The site considered here on CheC, a chemotaxis protein from Bacillota, mixes nonpolar side chains with charged ones and with loop backbone groups. A 64-residue minibinder must cover the nonpolar surface while compensating any polar groups it takes out of water. All structures and binding changes described here are computed predictions, not laboratory measurements.

Target sequence: MDATRLDALRELATIGAGNAARALSELYGDRLVNVSIPAVRVVPLARVAEEVGGDRPVSAVVMPVGGRGGWICLIFADDGLERLCRPLVPGGEPELLRSGAVEVGNITLTAYLDALATLTDRPLRPGPPEPVEDSAASLMTSLLAASQSVGDVILMSTQFELDGSRLEGQLVYLPVRRDLEALLERLGMGA

Starting binder: DDELLSDEERLEQIIRYYKEMSELHREEGREPTSAEEFIRKLPGYEDRLRERLREWDEEERRRR

Computed backbone of the complex, before any changes:
């Protein structure tokens, strides 16, 4: 990957993580130490399925983008999404944890969509978020069936540093054809 | 002005996914998901997927 492409992907990661940290600080206060994205890649969706867990269970929030078959999701191994939300719900009430997961996922994913929209100079409108618990493979297959993606997706490893702990997740953006083309053009990979 | 993928284009993306998944598993020495198991996860496309993936599996055996 050439240096110019790496710089653009790192810029996306930096802007997205900053947007997410700022927005999430209103919920977490001082408990949220940092949000970072150490890695950003453009990969086939099948590789994502294996990287986020294969047949292992995941917890995720999925959100449609633009209303024409784009999707974005935030995925954690096992109950990682619940663990991210636990500081917000000290009593651990299941319905509050679910609504907290939806809210945190919505804020995080919208922050990254804002960064993507800035990078590509295209509007990327978030739709209603939905929490999902499934195997990683089944989640990816469901997104494949629901999406209008042309096969390549954006995979962003995401780290949340909460007071005293670190949670690692994966953020996956499945763009429709035109949005992927705009992104690739920005990265110097356009036709 | 972006057009949605045609049903055939969507089928081709689904088949591409299965082929890539199977190759990744083979490269790691793992048994890939069978075509029938994969098809069960994609309601609405079962008959068309079964036909196309059967053809690909037969073609792969000939190349080996």
């Amino acid at each position: 990957m050439d240096a110019t492409r790496l710089d653009a992907l790192r810029e996306l990661a930096t802007i997205g993580a900053g947007n997410a940290a700022r927005a999430l600080s209103e919920l977490y206060g001082d408990r949220l130490v940092n949000v970072s994205i150490p890695a950003v890649r453009v990969v086939p969706l099948a590789r994502v399925a294996e990287e986020v867990g294969g047949d292992r269970p995941v917890s995720a929030v999925v959100m449609p983008v633009g209303g024409r078959g784009g999707w974005i999701c935030l995925i954690f191994a096992d109950d990682g999404l619940e663990r991210l939300c636990r500081p917000l719900v000290p009593g651990g009430e299941p319905e509050l944890l679910r609504s907290g997961a939806v809210e945190v996922g919505n804020i995080t994913l919208t922050a990254y969509l804002d960064a993507l929209a800035t990078l590509t100079d295209r509007p990327l409108r978030p739709g209603p978020p939905e929490p999902v618990e499934d195997s990683a493979a089944s989640l990816m297959t469901s997104l494949l069936a629901a999406s209008q993606s042309v096969g390549d997706v954006i995979l962003m490893s995401t780290q949340f540093e909460l007071d005293g702990s670190r949670l690692e997740g994966q953020l996956v953006y499945l763009p429709v054809r035109r949005d992927l083309e705009a992104l690739l053009e920005r990265l110097g990979m356009g036709a | 002005d972006d057009e949605l993928l045609s049903d055939e284009e969507r089928l081709e993306q689904i088949i591409r996914y299965y082929k890539e998944m199977s190759e990744l598993h083979r490269e790691e020495g793992r048994e890939p998901t069978s075509a029938e198991e994969f098809i069960r996860k994609l309601p609405g496309y079962e008959d068309r997927l079964r036909e196309r993936l059967r053809e690909w599996d037969e073609e792969e055996r000939r190349r080996r």

Substitutions are always in the binder. Each variant is built on and compared with the baseline, the best design up to that point.

The variant p.Ile14Val/p.His25Tyr alters two residues of the first helix: Ile14 rests on CheC Leu144, and His25 hydrogen-bonds to CheC Glu50. The model says the pair weakens the interface. Val14 still meets Leu144, while Tyr25 lies against Glu50 and hydrogen-bonds to CheC Asp55 instead. Either the smaller side chain or the exchanged bond could be responsible.

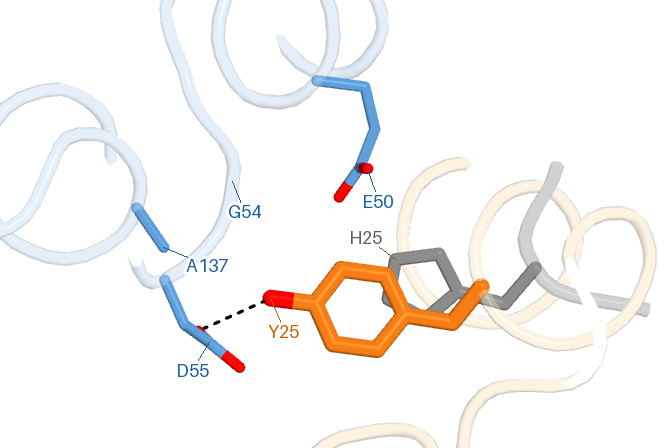
The p.His25Tyr site near CheC Glu50 and Asp55, with the old side chain gray, the new one orange and target residues blue. Each close-up shows one of several predicted models, with close polar atoms joined by dashes; a bond that most other predictions lack is treated as absent in the text.

In p.Arg10Lys/p.Gln13Asn/p.Ile14Tyr/p.Tyr17Leu, Arg10 and Gln13 start out bonded to the CheC backbone, at Ala145/Ser147 and Gly151 respectively. Ile14 touches CheC Leu144, and Tyr17 covers CheC Leu45, Ala46 and Leu144. Against the baseline, the variant likely loses on predicted binding. It cannot be placed reliably, and no single substitution can be blamed.

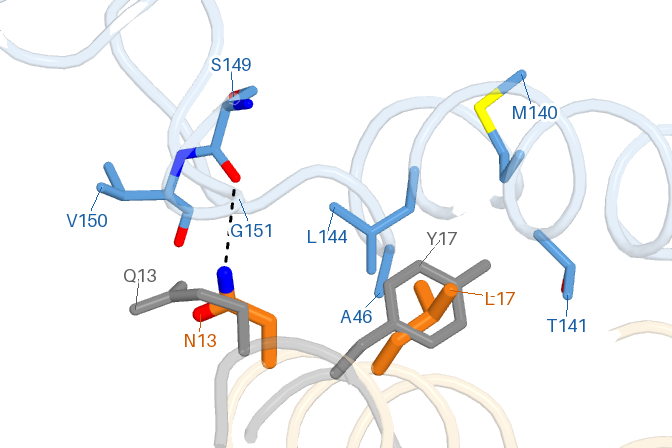
The p.Tyr17Leu and p.Gln13Asn sites with CheC Ala46, Leu144, Val150 and Gly151.

The pair p.Leu5Ile/p.Met21Val replaces Leu5, which lies on CheC Gln148 and Val150 and bonds to Gln148 through its backbone, and Met21, which grazes CheC Ala46. In silico, this should lower affinity. No dependable pose emerges. Both new residues are β-branched, which might disturb the local backbone.

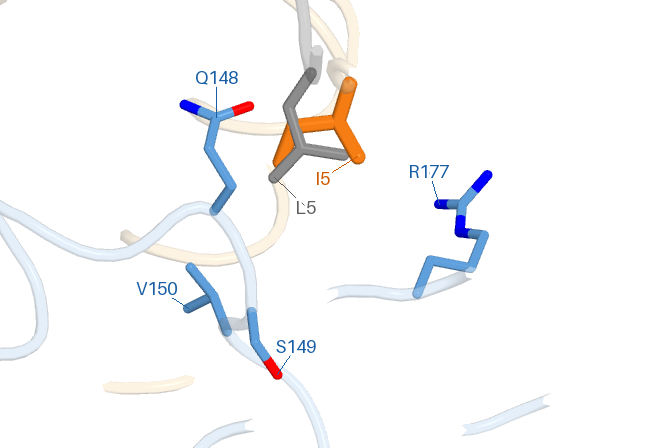
The p.Leu5Ile site with CheC Gln148, Ser149 and Val150.

With p.Leu4Phe/p.Gln13Asp, the residues replaced are Leu4, against CheC Arg68 and Gln148, and Gln13, against CheC Val150 and bonded to Gly151. The model predicts a weaker interface and leaves the binder's position uncertain. Aspartate may be too short to reach Gly151, or phenylalanine too bulky for its place.

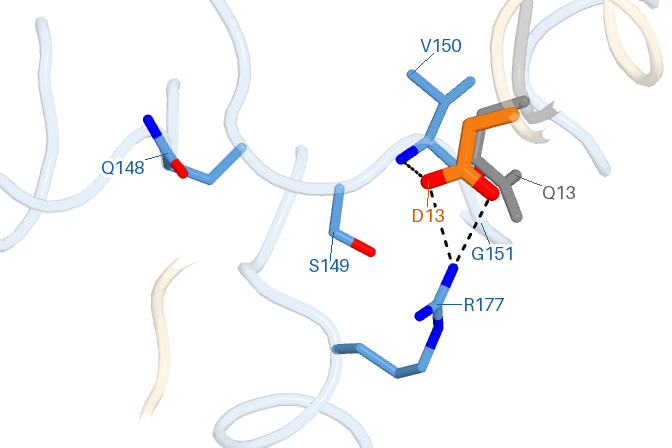
The p.Gln13Asp site with CheC Val150, Gly151 and Arg177.

The substitution p.Glu9Asp shortens a side chain that forms a salt bridge with CheC Arg177. The variant is predicted to bind less well than the baseline. Asp9 makes no lasting target contact, suggesting that the charge needs glutamate's extra methylene to reach its partner.

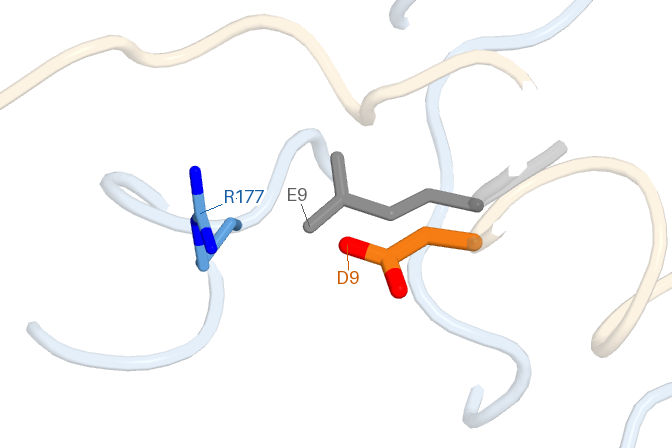
The p.Glu9Asp site with CheC Arg177.

The substitution p.Leu42Phe enlarges a loop residue that sits on CheC Thr141 and Ala145. In silico, it should raise affinity, and it becomes the baseline. Phe42 keeps these contacts and adds CheC Leu144, plausibly covering the helix face more fully. Elsewhere, binder Ile14 leaves Leu144, Gln13 shifts its bond to CheC Val150, and Asp1 and Asp2 engage CheC Arg68 and Arg177.

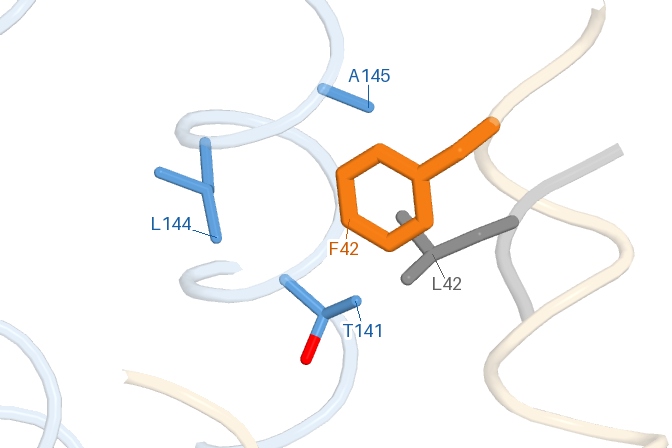
The p.Leu42Phe site with CheC Thr141, Leu144 and Ala145.

In p.Arg10Lys/p.Tyr17Phe, Arg10 is the donor to the backbone of CheC Ala145 and Ser147. Tyr17 covers CheC Leu45, Ala46, Thr141 and Leu144 and hydrogen-bonds to Thr141. The model says the pair strengthens the interface, and both are carried forward. Lys10 bonds to the backbone of Leu144 and Ser147, while Phe17 exchanges Thr141 for CheC Met140. A ring without a hydroxyl may suit this nonpolar patch, although the lysine could equally explain the gain.

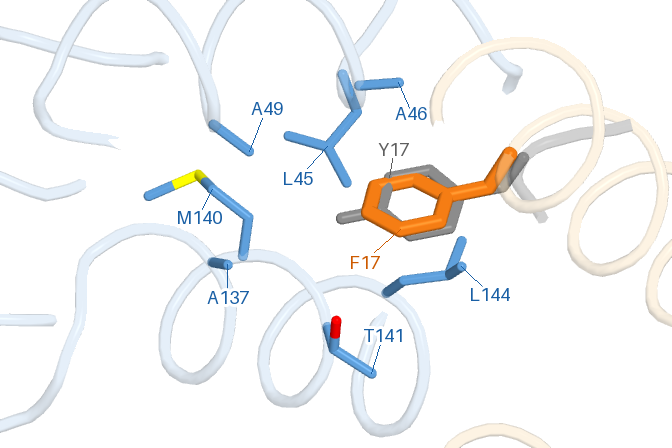
The p.Tyr17Phe site with CheC Leu45, Ala46, Met140, Thr141 and Leu144.

The variant p.Asp1Asn/p.Phe17Leu changes Asp1, paired with CheC Arg68, and Phe17, seated on the nonpolar patch. Against the baseline, it is expected to lose heavily on binding. No reliable complex is obtained. Asparagine cannot form the salt bridge, and leucine probably covers less of the patch.

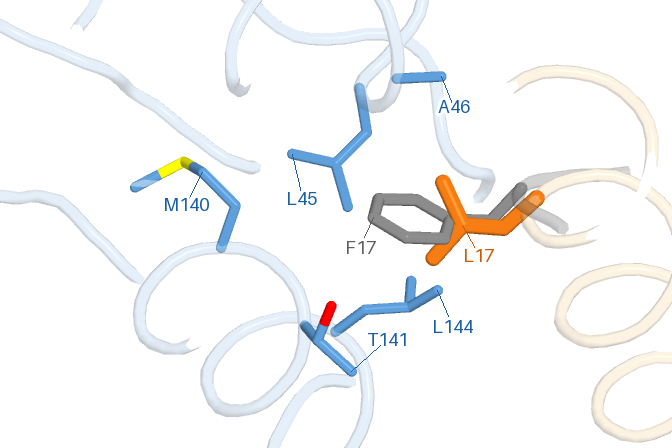
The p.Phe17Leu site with CheC Leu45, Ala46, Met140 and Leu144.

The substitution p.Met21Gln puts a polar residue where methionine only brushes CheC Ala46. In silico, affinity should stay about the same, and the baseline is unchanged. Gln21 grazes CheC Ala46, Glu50 and Ala137, contacts apparently too marginal to matter.

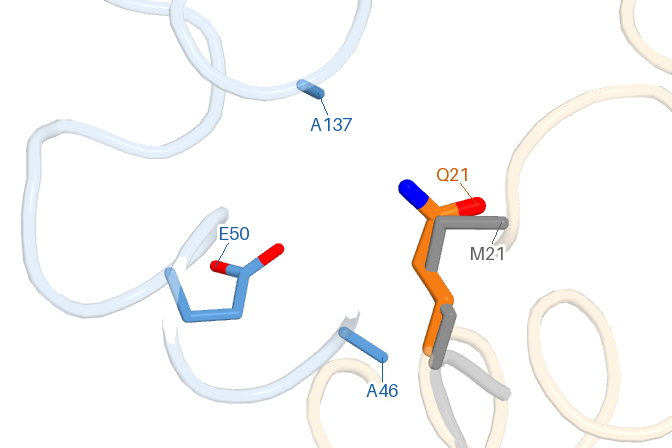
The p.Met21Gln site with CheC Ala46, Glu50 and Ala137.

The variant p.Leu4Pro/p.Phe17Leu/p.Lys19Arg/p.Lys41Arg replaces Leu4 on CheC Gln148, Phe17 on the patch, Lys19 with no stable partner, and Lys41, which bonds to CheC Ser138 and lies on Thr141. The model predicts a much weaker interface, with no trustworthy pose. Loss of the ring is again a candidate cause, confounded by the other changes.

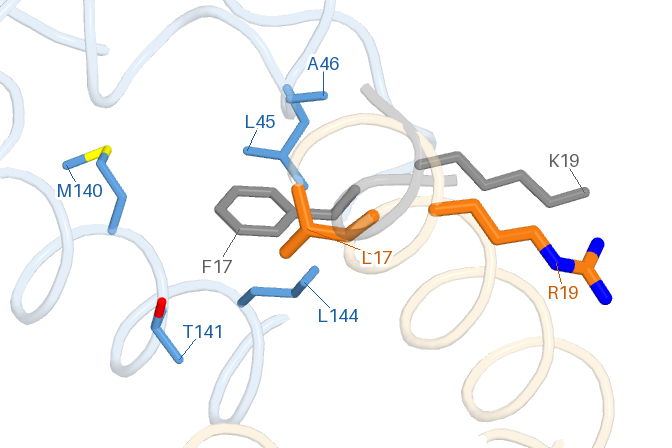
The p.Phe17Leu and p.Lys19Arg sites with CheC Leu45, Met140 and Leu144.

The pair p.Gln13Glu/p.Met21Gln alters Gln13, which rests on CheC Val150, and the peripheral Met21. Against the baseline, it likely wins on predicted binding, and both substitutions are kept. Glu13 stays on Val150 and bonds to the backbone of CheC Gly151, while Gln21 remains marginal. Because p.Met21Gln alone is predicted to be neutral, Glu13 is the likelier source. Its carboxylate keeps glutamine's reach and should be a good acceptor for a backbone amide.

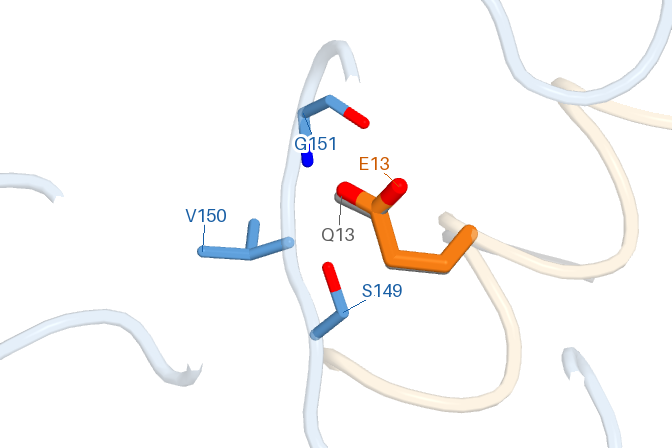
The p.Gln13Glu site with CheC Ser149, Val150 and Gly151.

In p.Glu3Asp/p.Phe17Asn, Glu3 initially pairs with CheC Arg122 and lies against Arg178, and Phe17 fills the patch. In silico, affinity should fall sharply. The pose becomes uncertain. A small amide is a poor match for nonpolar surface, and the shorter acid may also miss its arginine.

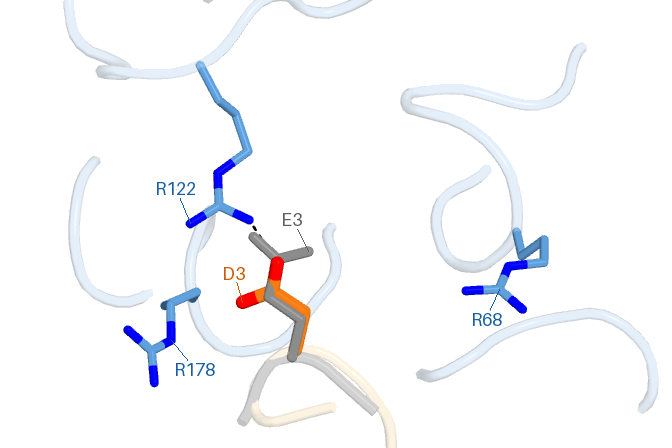
The p.Glu3Asp site with CheC Arg68, Arg122 and Arg178.

The substitution p.Glu9Tyr places an aromatic residue at the salt bridge with CheC Arg177. The model says this greatly weakens the interface. Tyr9 lies against Arg177 without pairing its charge, while binder Asp2 loses its bond to Arg177 and Glu3 leaves CheC Arg122 and Arg178. Together with p.Glu9Asp, this suggests that both charge and length matter.

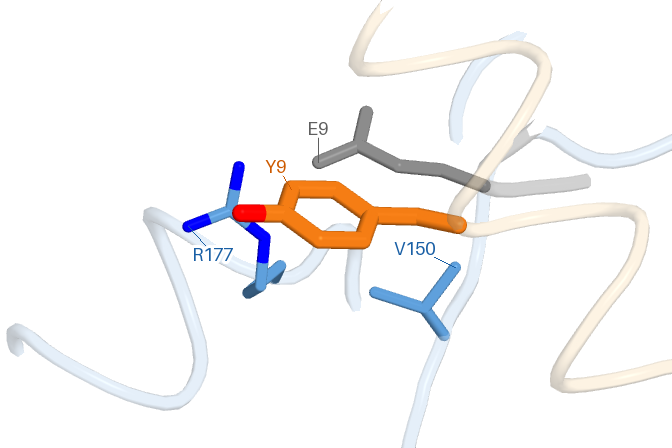
The p.Glu9Tyr site with CheC Val150 and Arg177.

The variant p.Glu3His/p.Phe17Leu/p.Gln21Leu/p.Phe42Tyr changes Glu3 at CheC Arg122 and Arg178, Phe17 on the patch, the marginal Gln21, and Phe42 on CheC Leu144 and Ala145. It is predicted to bind far less well than the baseline. No credible pose remains. The ring at 17 and the charge at 3 are removed together, so their effects cannot be separated.

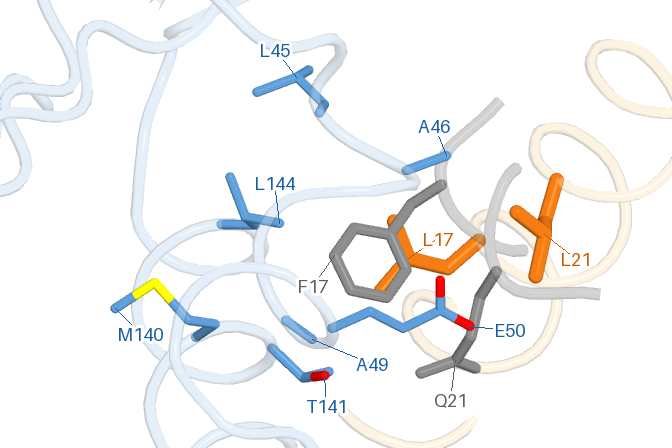
The p.Phe17Leu and p.Gln21Leu sites with CheC Leu45, Ala46, Glu50 and Leu144.

With p.Lys10Thr/p.Leu24Phe, the residues replaced are Lys10, bonded to the backbone of CheC Leu144, Ala145 and Ser147, and Leu24, against CheC Arg47. In silico, affinity should drop steeply. The binder has no well-defined placement. Threonine is probably too short to reach the carbonyls at the end of the CheC helix, though Phe24 may also cause crowding.

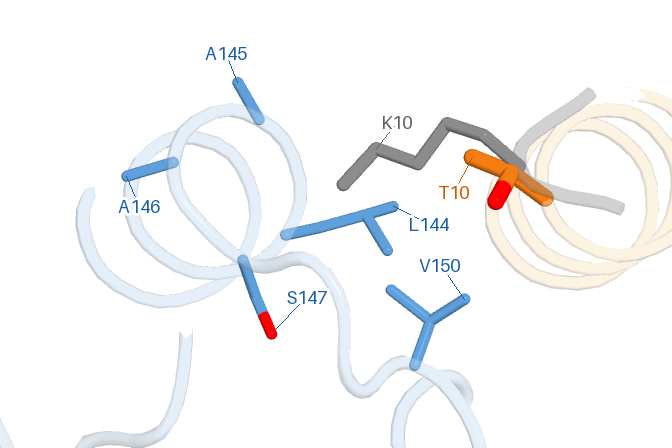
The p.Lys10Thr site with CheC Leu144, Ala145 and Ser147.

The substitution p.Ser34Pro affects a loop residue with no persistent target contact. The model says it leaves the interface about intact, and it is not adopted. Pro34 also stays clear of CheC, which likely explains the tolerance.

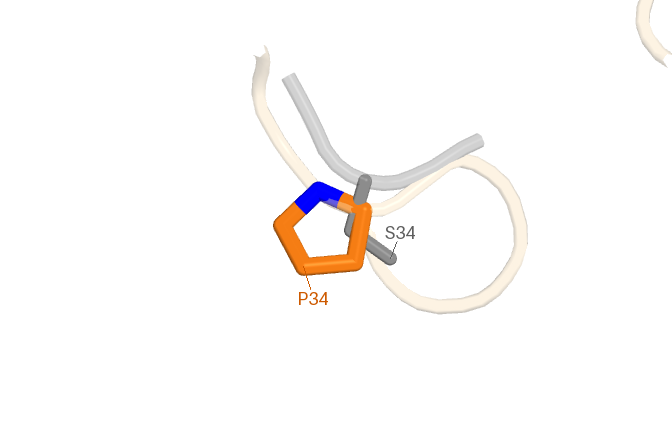
The p.Ser34Pro site, with no target residue close enough to be drawn.

In p.Ile15Val/p.His25Val/p.Glu28Ala/p.Trp56Phe, His25 begins hydrogen-bonded to CheC Glu50, and Glu28 sits close to that same acid. Ile15 and Trp56 have no steady target partners. Against the baseline, the variant is expected to win on binding, and all four substitutions are kept. Val25 only grazes Glu50, and the other new residues make no lasting contact. Binder Lys41 gains a bond to CheC Ser142, and Phe42 gains contact with CheC Thr141. Relief of repulsion between Glu28 and Glu50 is a plausible explanation, but it is not tested alone.

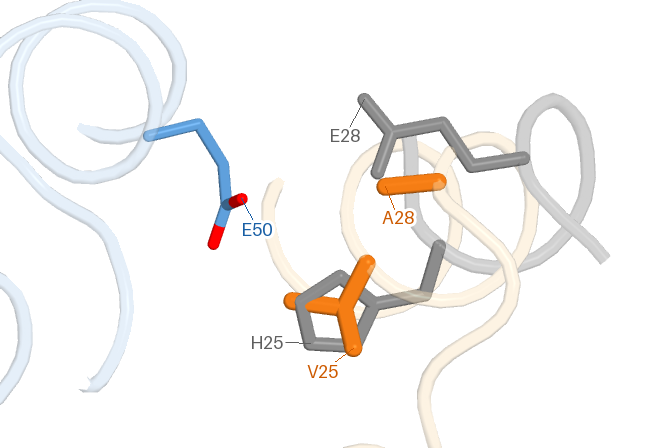
The p.His25Val and p.Glu28Ala sites with CheC Glu50.

The pair p.Asp1Glu/p.Phe42Leu alters Asp1, paired with CheC Arg68, and Phe42, on CheC Thr141, Leu144 and Ala145. In silico, affinity should be much lower. Glu1 scarcely reaches Arg68, Leu42 retains only Thr141, and binder Lys41 loses its hold on CheC Ser138, Thr141 and Ser142. This agrees with the earlier predicted benefit of Phe42, although the lost salt bridge may contribute.

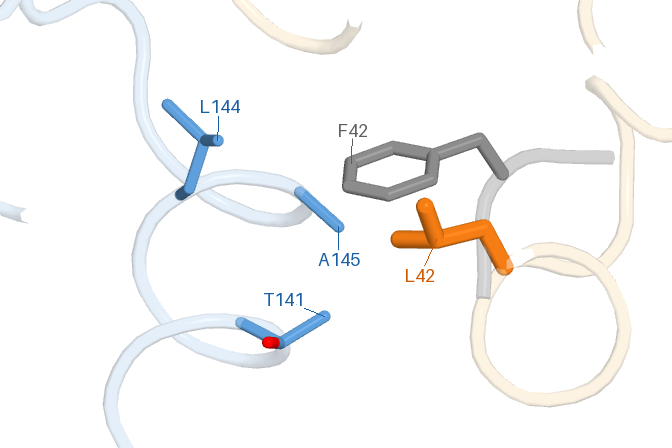
The p.Phe42Leu site with CheC Thr141, Leu144 and Ala145.

The best design overall carries p.Arg10Lys/p.Gln13Glu/p.Ile15Val/p.Tyr17Phe/p.Met21Gln/p.His25Val/p.Glu28Ala/p.Leu42Phe/p.Trp56Phe. Its interface is modelled with confidence, and it is predicted to bind far better than the starting binder.

Final binder: DDELLSDEEKLEEIVRFYKEQSELVREAGREPTSAEEFIRKFPGYEDRLRERLREFDEEERRRR

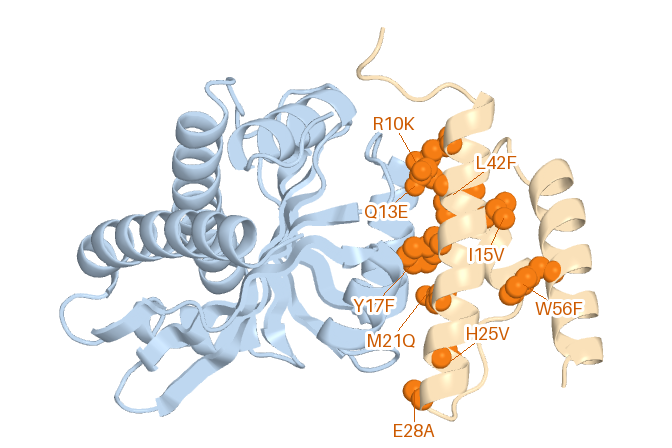
The whole final complex, with the target pale blue, the binder pale orange and side chains that differ from the start as orange spheres.

The predictions favor phenylalanine at binder positions 17 and 42, covering the CheC surface formed by Leu45, Ala46, Met140, Thr141, Leu144 and Ala145. The benefit at 42 is seen in isolation. Every variant lacking a ring at 17 is predicted to fare worse, though each carries other changes.

Around this core, the predictions favor polar side chains with enough reach: Glu9 for CheC Arg177, Lys10 for the backbone of CheC Leu144, Ala145 and Ser147, and Glu13 for the backbone of CheC Gly151. In the final model, binder Asp1 and Glu3 also pair with CheC Arg68, Arg122 and Arg178, Leu5 lies on CheC Gln148 and Val150, Arg30 pairs with CheC Glu50 and Asp55, and Lys41 bonds to CheC Ser138 and Ser142. Binder positions 21 and 34 tolerate the single changes tried. The predictions argue against shortening or neutralizing Glu9 and, less directly, against shrinking either phenylalanine, shortening residues 10 or 13, or placing an acid beside CheC Glu50.